# Side-chain replacements in a minibinder against nucleoid-associated protein E6J44_02560

A loop phenylalanine, lying beside a second phenylalanine from a helix, marked the site on the target, nucleoid-associated protein E6J44_02560 from Chloroflexota. An 82-residue minibinder laid a long helix across this aromatic pair and placed a strand beside a target strand. All structures and effects below came from a structure prediction model, and real binding may differ.

Target sequence: MNMREIQKMQQDMQRKLAKMQEELESSQFTGTAGGGAVTITMNGKFEMSSVKIDPEAFNAEDIAELEVMVLAAARDAFNKANEAQERLASNVTGGMRIPGLF

Starting binder: GDDDDDDDSSDFLLKFFAELKKRKKEVLENIEYIAKAIASAAAEFKKEGIDGFEVTVSRKKSKDAGGPDAIEIVVEPAKKDD

Here is the predicted structure of the unmutated complex.
């Protein structure tokens, strides 16, 4: 493989990474808990953009169950975002494993 | 030369994914705290008759040396009425 081919591979990789970053920023992943009582939306960069809680689904005088539901919804959204990030990362690396990433 | 000619595909990849790993770690470290803050805010809003809200979470570095990092949680009523 010559230097010109290596340079082209680097440029292709950089372009794929820029696309991946854009897709992560524009993506939305929704986690739910309590049968839809709590809905949290997170993008592929793990930024929360929306939290919706059904006021009829919890008791304001005892929020322990709400804390559990909010955490579960947040983790659900995070897991979906992480799965999408891993899939996109594999597409960029061609399936190569990157030490220290996971 | 200038040293940038030593950049290759693997160095570029490692830097990019190291940043992603750092962001993931930061979210995981704060997710329980954020969840409890959201739940507490929702309970207060329900007591006041507010049915929805939006949450913004940021980490602010202490200006004074030696102070702990602050997590700022801003909770606002959602635009949807009830």
């Amino acid at each position: 493989m010559n230097m010109r081919e290596i340079q082209k591979m680097q440029q292709d990789m950089q372009r794929k990474l820029a696309k991946m970053q854009e897709e992560l920023e524009s993506s939305q992943f929704t986690g739910t808990a309590g049968g839809g009582a709590v809905t949290i939306t997170m993008n592929g960069k793990f930024e929360m953009s929306s939290v919706k809680i059904d006021p009829e689904a919890f008791n304001a005088e005892d929020i322990a169950e709400l804390e559990v539901m909010v955490l579960a919804a947040a983790r659900d959204a995070f897991n979906k975002a992480n799965e999408a990030q891993e899939r996109l990362a594999s597409n960029v690396t061609g399936g190569m494993r990157i030490p220290g990433l996971f | 030369g200038d040293d940038d000619d030593d950049d290759d595909s693997s160095d570029f990849l490692l830097k990019f994914f190291a940043e992603l790993k750092k962001r993931k770690k930061e979210v995981l470290e704060n997710i329980e705290y954020i969840a409890k803050a959201i739940a507490s805010a929702a309970a207060e809003f329900k007591k006041e008759g507010i049915d929805g809200f939006e949450v913004t979470v940021s980490r602010k570095k202490s200006k004074d040396a030696g102070g702990p990092d602050a997590i700022e949680i801003v909770v606002e009523p959602a635009k949807k009425d009830d």

Each mutant was made from the best design so far, called the template, and compared with it. Residues belong to the binder unless described as the target's.

## The long helix and the adjoining strand

Mutant 1 carried F12→W + K24→A + K46→I. F12 had touched target L17, K24 had lain on target F46 and F78 while hydrogen-bonding to target N82, and K46 had bonded to the backbone of target P55 and F58. The score was essentially unchanged. W12 and A24 kept the packing, and I46 met target P55 and A60, so the lysine hydrogen bonds appeared dispensable.

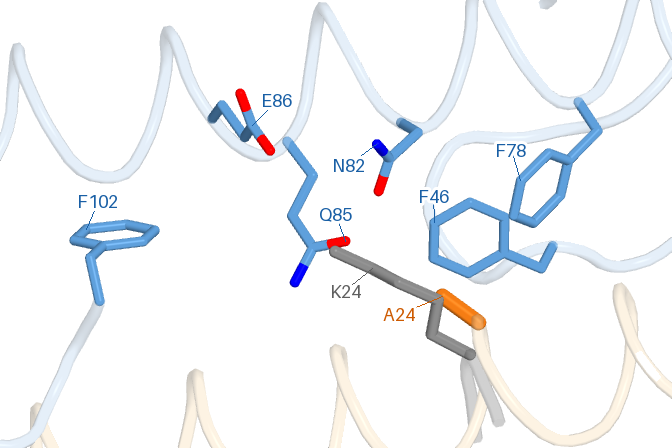
K24→A near target F46, F78 and N82, with the old side chain gray, the new one orange and target residues blue. Each close-up shows one of several predicted models, with close polar atoms joined by dashes; some don't hold up in repeat predictions, and the text doesn't count them.

Mutant 2 combined K36→R + G52→E + E54→K. Of the old residues, only K36 had a steady partner, target E67. This mutant was superior by the score and became the template. R36 kept that partner, K54 found none, and E52 hydrogen-bonded to target S50 and rested against target K52. R23 also gained a salt bridge with target E47. An acid beside a target lysine plausibly helped, although no replacement was tested alone.

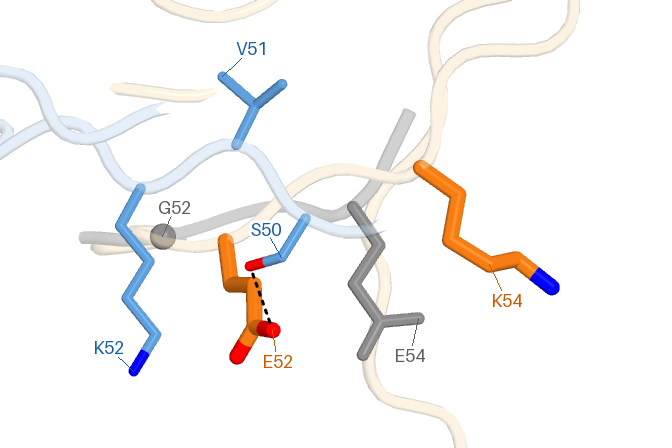
G52→E + E54→K beside target S50, V51 and K52.

In mutant 3, D6→H + R36→Y replaced an aspartate without steady contacts and the arginine on target E67. The score barely moved. H6 stayed free and Y36 lay against the same glutamate, suggesting that position 36 did not need a positive charge.

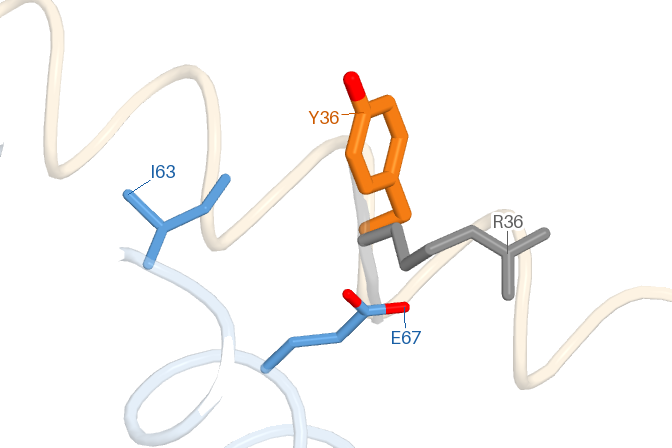
R36→Y with target I63 and E67.

Mutant 4 introduced S9→P + F17→L + K21→N. S9 had grazed target Q10 and Q14, F17 had contacted target M20, A89, V92 and L101, and K21 had bonded to the backbone of target G100. It scored level with the template. P9 met target Q10 and M13, L17 reached target I98 and L101, and N21 kept target L101. Leucine apparently supplied enough hydrophobic surface here.

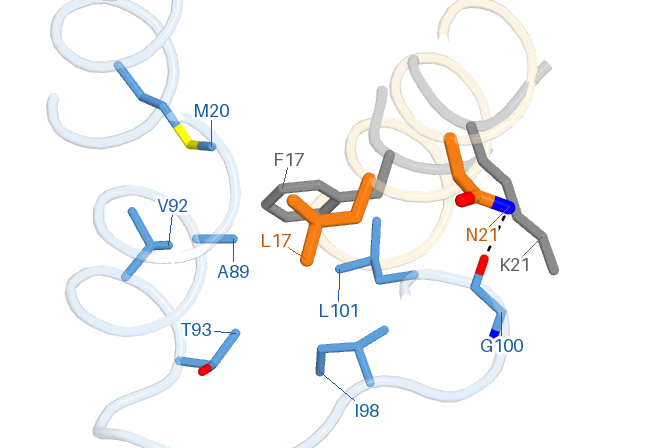
F17→L + K21→N among target M20, I98, G100 and L101.

## The strand edge and the middle of the helix

Mutant 5 carried I50→W + E52→D + F53→H. I50 had brushed target I53 and P55, E52 had engaged target S50 and K52, and F53 had shared a backbone hydrogen bond with target V51. By the score it was inferior. W50 packed against target I53, P55 and F58, but D52 and H53 had no steady contacts, and D51 lost its backbone bond to target I53. Disrupted strand pairing probably outweighed the added packing.

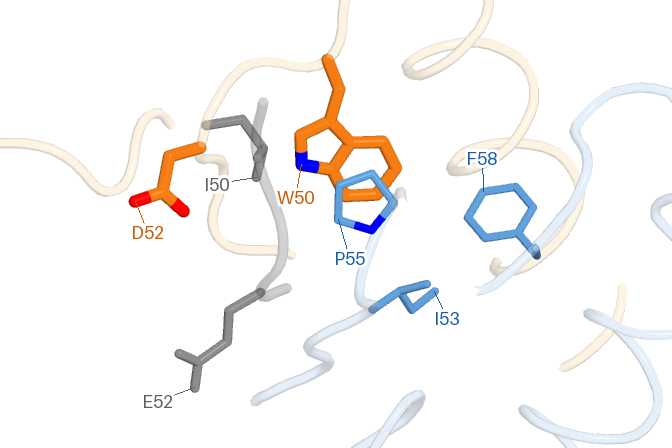
I50→W + E52→D near target I53, P55 and F58, with the old binder laid onto the new pose.

F12→L + I31→T made up mutant 6. F12 had rested on target L17, and I31 on target L71, A74 and R75. The pair proved inferior by the score. L12 scarcely reached its partner, and T31 retained only target L71. A smaller, more polar side chain likely covered this mostly hydrophobic patch poorly, though L12 may have contributed.

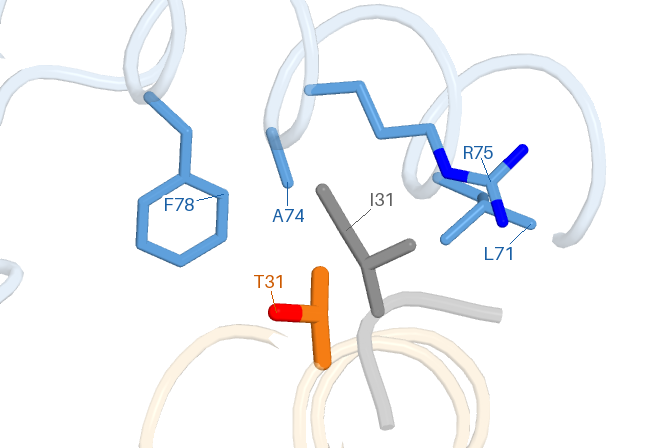
I31→T against target L71, A74, R75 and F78.

Mutant 7, L28→N + K46→L, altered the leucine on target F78 and the lysine against target P55, F58 and A60. Its score was comparable to the template's. N28 still touched target F78, while L46 packed against target I53 and P55, again suggesting that nonpolar contact could substitute for the lysine's hydrogen bonds.

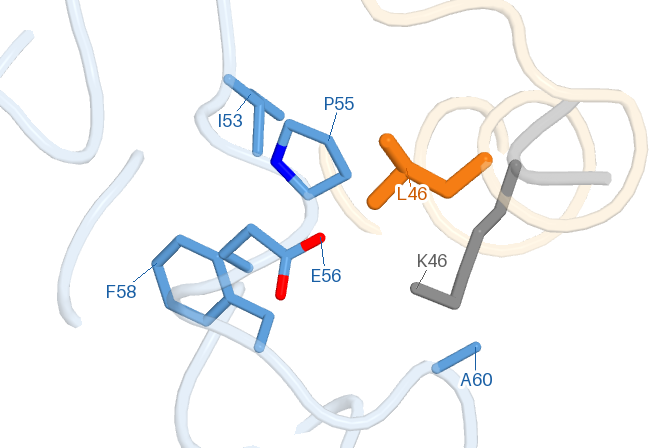
K46→L near target I53, P55, F58 and A60.

## Contacts along the target's loops

Mutant 8 combined S9→P + R23→F + D51→S. S9 had made only glancing contacts, R23 had touched target F46 and formed a salt bridge with target E47, and D51 had paired with the backbone of target I53. No clear difference in score resulted. P9 met target Q14, F23 covered target F46 and E47, and S51 touched target P55. New packing may have offset the lost polar interactions.

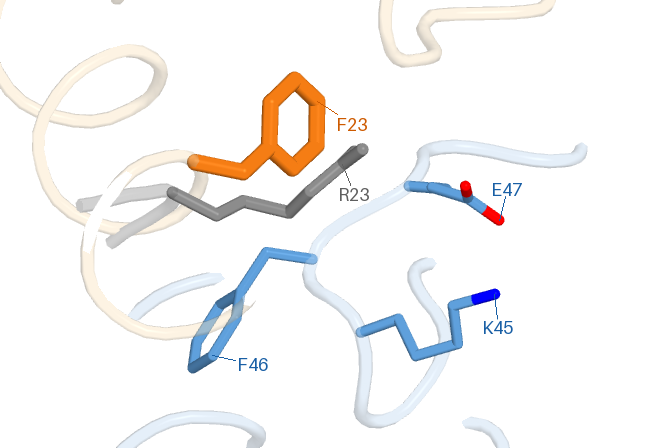
R23→F beside target K45, F46 and E47.

Mutant 9 introduced D6→T + K21→S + A42→M. D6 had been free, K21 had engaged target G100 and L101, and A42 had sat against target I53 and F58. It was far inferior by the score. T6 stayed free, S21 hardly reached target L101, and M42 contacted target I53 and L66. A43 and K46 both lost target A60, so methionine may have pushed the helix away from that loop.

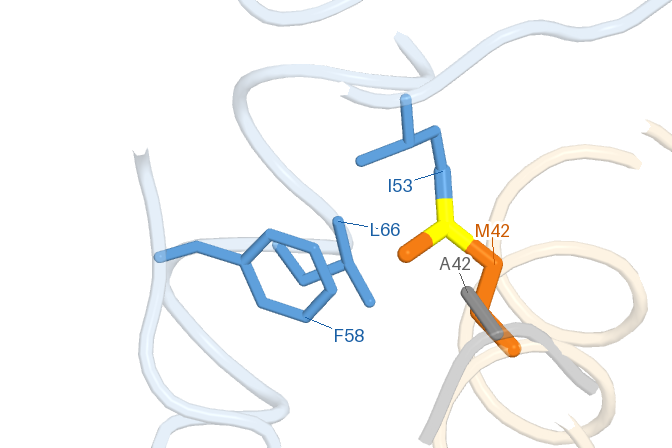
A42→M among target I53, F58 and L66.

In mutant 10, R23→L + A35→E + A42→V changed the arginine paired with target E47, the alanine on target V70 and L71, and the alanine on target I53 and F58. The score rated it far inferior. The binder could not be placed reliably, so its contacts were unknown. Forcing a charge against hydrophobic residues at position 35 was a plausible cause, as was crowding at 42.

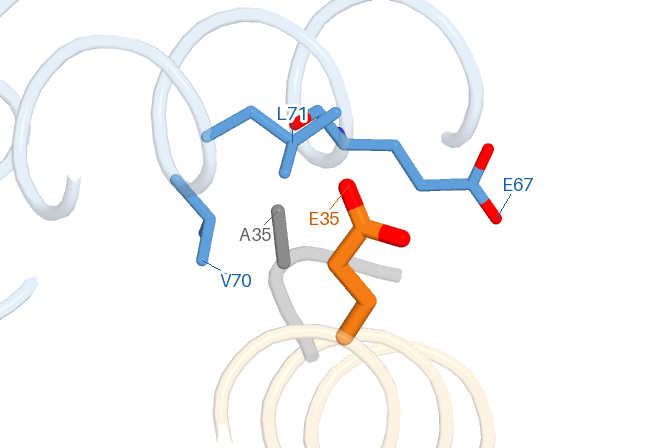
A35→E with target E67, V70 and L71.

Mutant 11 carried D6→N + F16→N + R23→Q. D6 had lacked a partner, F16 had contacted target L17, M20 and Q21, and R23 had engaged target F46 and E47. Mutant and template scored about alike. N6 remained free, N16 kept only target L17, and Q23 skimmed target K45. Neither the aromatic ring nor the salt bridge seemed essential.

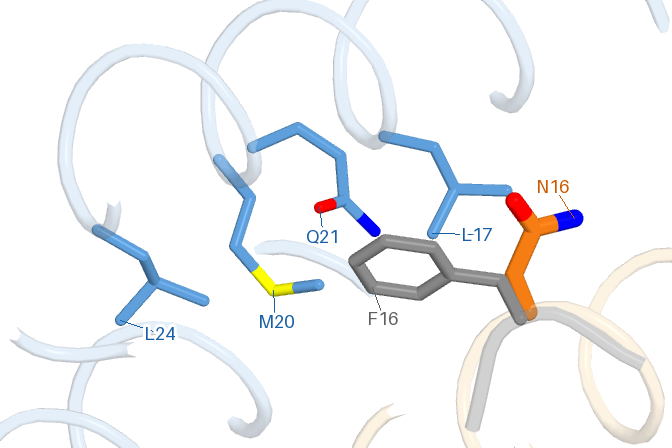
F16→N facing target L17, M20, Q21 and L24.

A42→S + V55→I defined mutant 12. A42 had adjoined target I53 and F58, and V55 had adjoined target M48 and V51. The result was inferior by the score. S42 made only faint contacts, I55 kept just target V51, and E52 lost its hydrogen bond to target S50. A hydroxyl may have suited the nonpolar recess poorly, or the larger I55 may have shifted the strand.

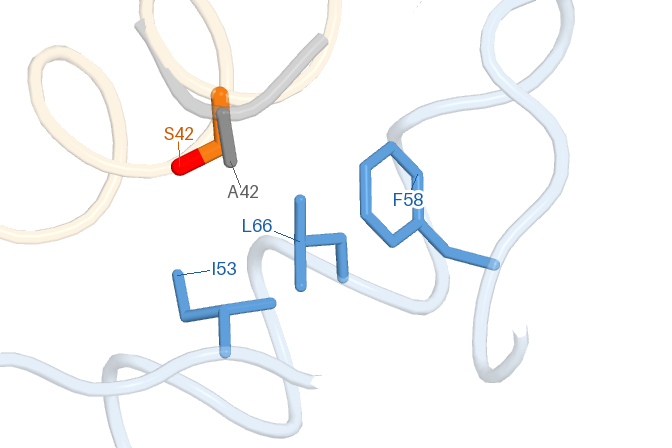
A42→S beside target I53, F58 and L66.

Mutant 13 combined K24→V + S40→I + A42→W. K24 had engaged target F46, F78 and N82, S40 had grazed target I63, and A42 had lain on target I53 and F58. By the score, it was inferior to the template. V24 kept both phenylalanines without the hydrogen bond, and I40 remained marginal. W42 spread over target I53, F58, N59, A60 and L66, while K46 lost its packing against target F58 and A60. The large ring probably disturbed the existing fit.

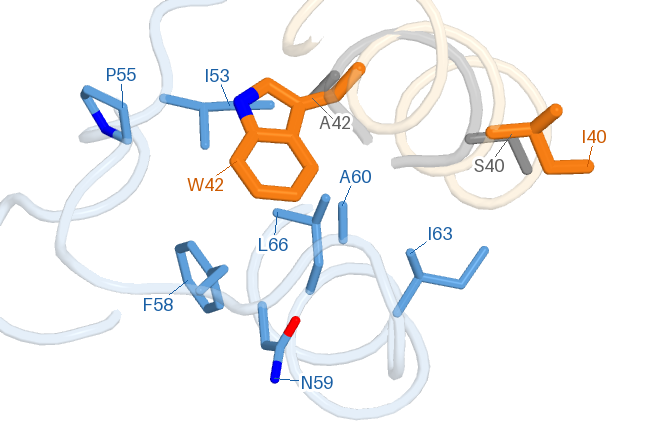
S40→I + A42→W near target I53, F58, A60, I63 and L66.

## The early helix turns and the strand region

Mutant 14 introduced F16→L + V27→P + F53→W. F16 had touched target L17, M20 and Q21, V27 had touched target F78, and F53 had paired with target V51. It was far inferior by the score. No dependable pose emerged, so contacts offered no explanation. Proline lacks a backbone amide hydrogen and may have broken the helix, although W53 could also have disturbed the strand.

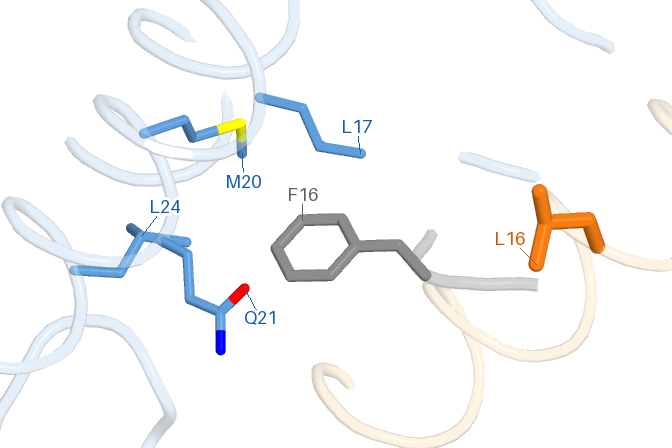
F16→L near target L17, M20, Q21 and L24, with the mutant laid onto the template's pose.

Mutant 15 carried L20→V + E52→D. L20 had contacted target K45, F46 and Q85, and E52 had engaged target S50 and K52. The score rated it superior, and it became the template. V20 kept target K45 and F46, and D52 kept target K52 without the hydrogen bond. L13 gained target A18 and Q21, while F16 left target L17 and M20 for target L24. The smaller valine may have let the helix settle differently, but the two replacements were not separated.

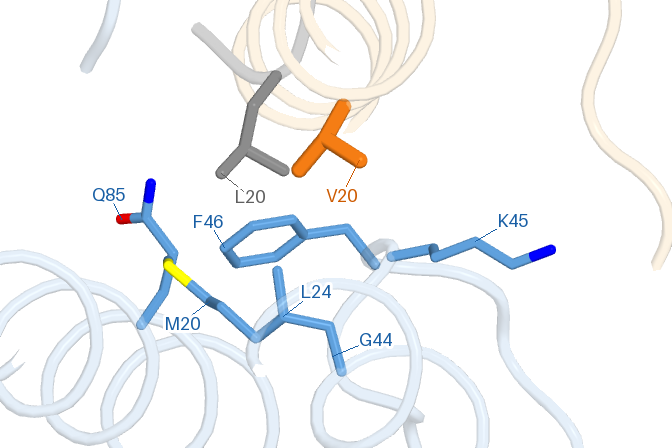
L20→V among target L24, K45, F46 and Q85.

In mutant 16, V20→A + K46→Y replaced the valine on target K45 and F46 and the lysine bonded to target P55 and F58. This design was far inferior by the score. A20 barely reached target F46 and Q85, Y46 lay on target P55 and F58 without hydrogen bonds, and A42 lost target I53 and F58. Alanine may have been too small, and tyrosine may have displaced the far end of the helix.

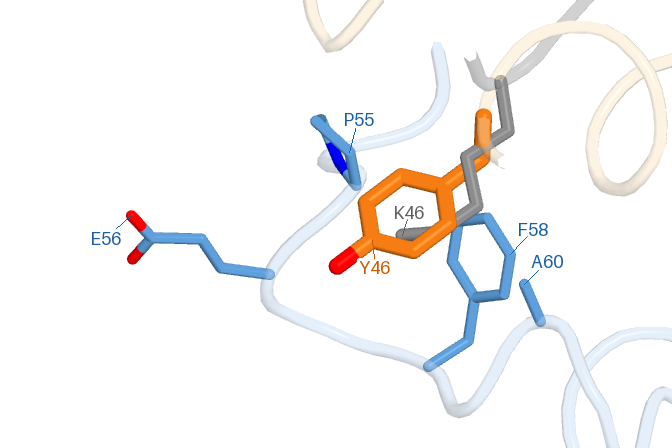
K46→Y beside target P55, E56, F58 and A60.

Mutant 17 combined D6→P + L13→I + F53→L. D6 had brushed target Q14, L13 had spanned target Q14, L17, A18 and Q21, and F53 had both paired with and packed against target V51. It proved inferior by the score. P6 had no steady contact, I13 kept only target L17 and A18, and L53 retained just the backbone bond. Reduced packing at 13 or 53 was the likely cost.

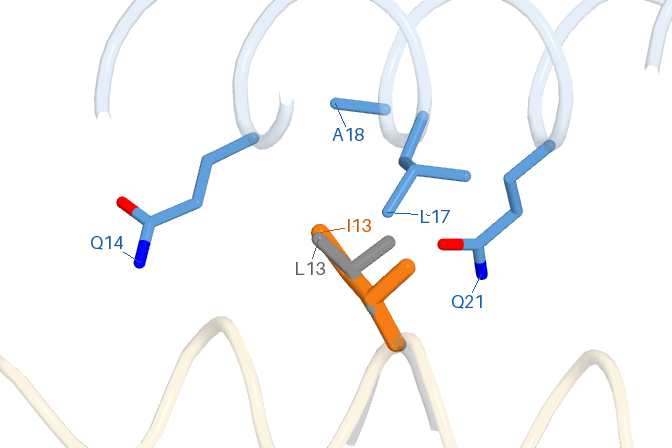
L13→I against target Q14, L17, A18 and Q21.

## The interface as a whole

The best design was mutant 15, which differed from the start by L20→V + K36→R + G52→D + E54→K. It was far superior to the starting binder by the score, and its interface was predicted with confidence.

Final binder: GDDDDDDDSSDFLLKFFAEVKKRKKEVLENIEYIARAIASAAAEFKKEGIDDFKVTVSRKKSKDAGGPDAIEIVVEPAKKDD

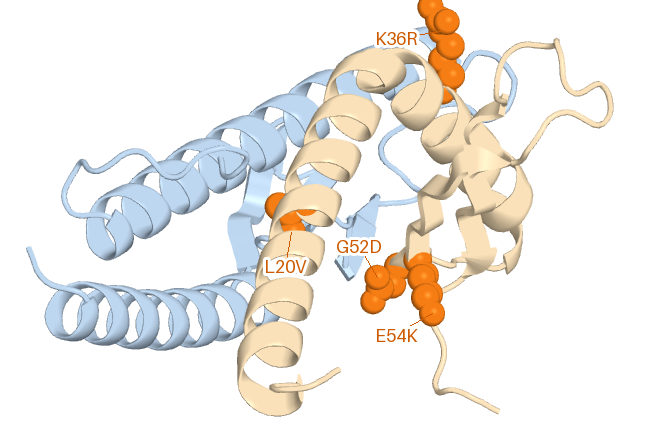
The final complex, with the target pale blue, the binder pale orange and side chains that differ from the start as orange spheres.

Because replacements always came in groups, preferences at single positions remained inferences. The predictions favored a continuous helix with a compact nonpolar face: I31 on target L71 and A74, A35 on target V70 and L71, and A42 on target I53 and F58. They also favored leucine at 13, a medium-sized hydrophobic residue at 20 against target F46, and a strand paired with target V51, carrying an acid at 52, phenylalanine at 53 and valine at 55.

Positions 16, 17, 23, 24, 28 and 36 each accepted a different side chain, and 46 accepted aliphatic ones. The predictions disfavored every mutant that replaced A42 or F53, as well as those with threonine at 31, glutamate at 35, proline at 27, or alanine at 20 together with tyrosine at 46. Overall, they favored a close helix fit and an intact strand edge over added bulk.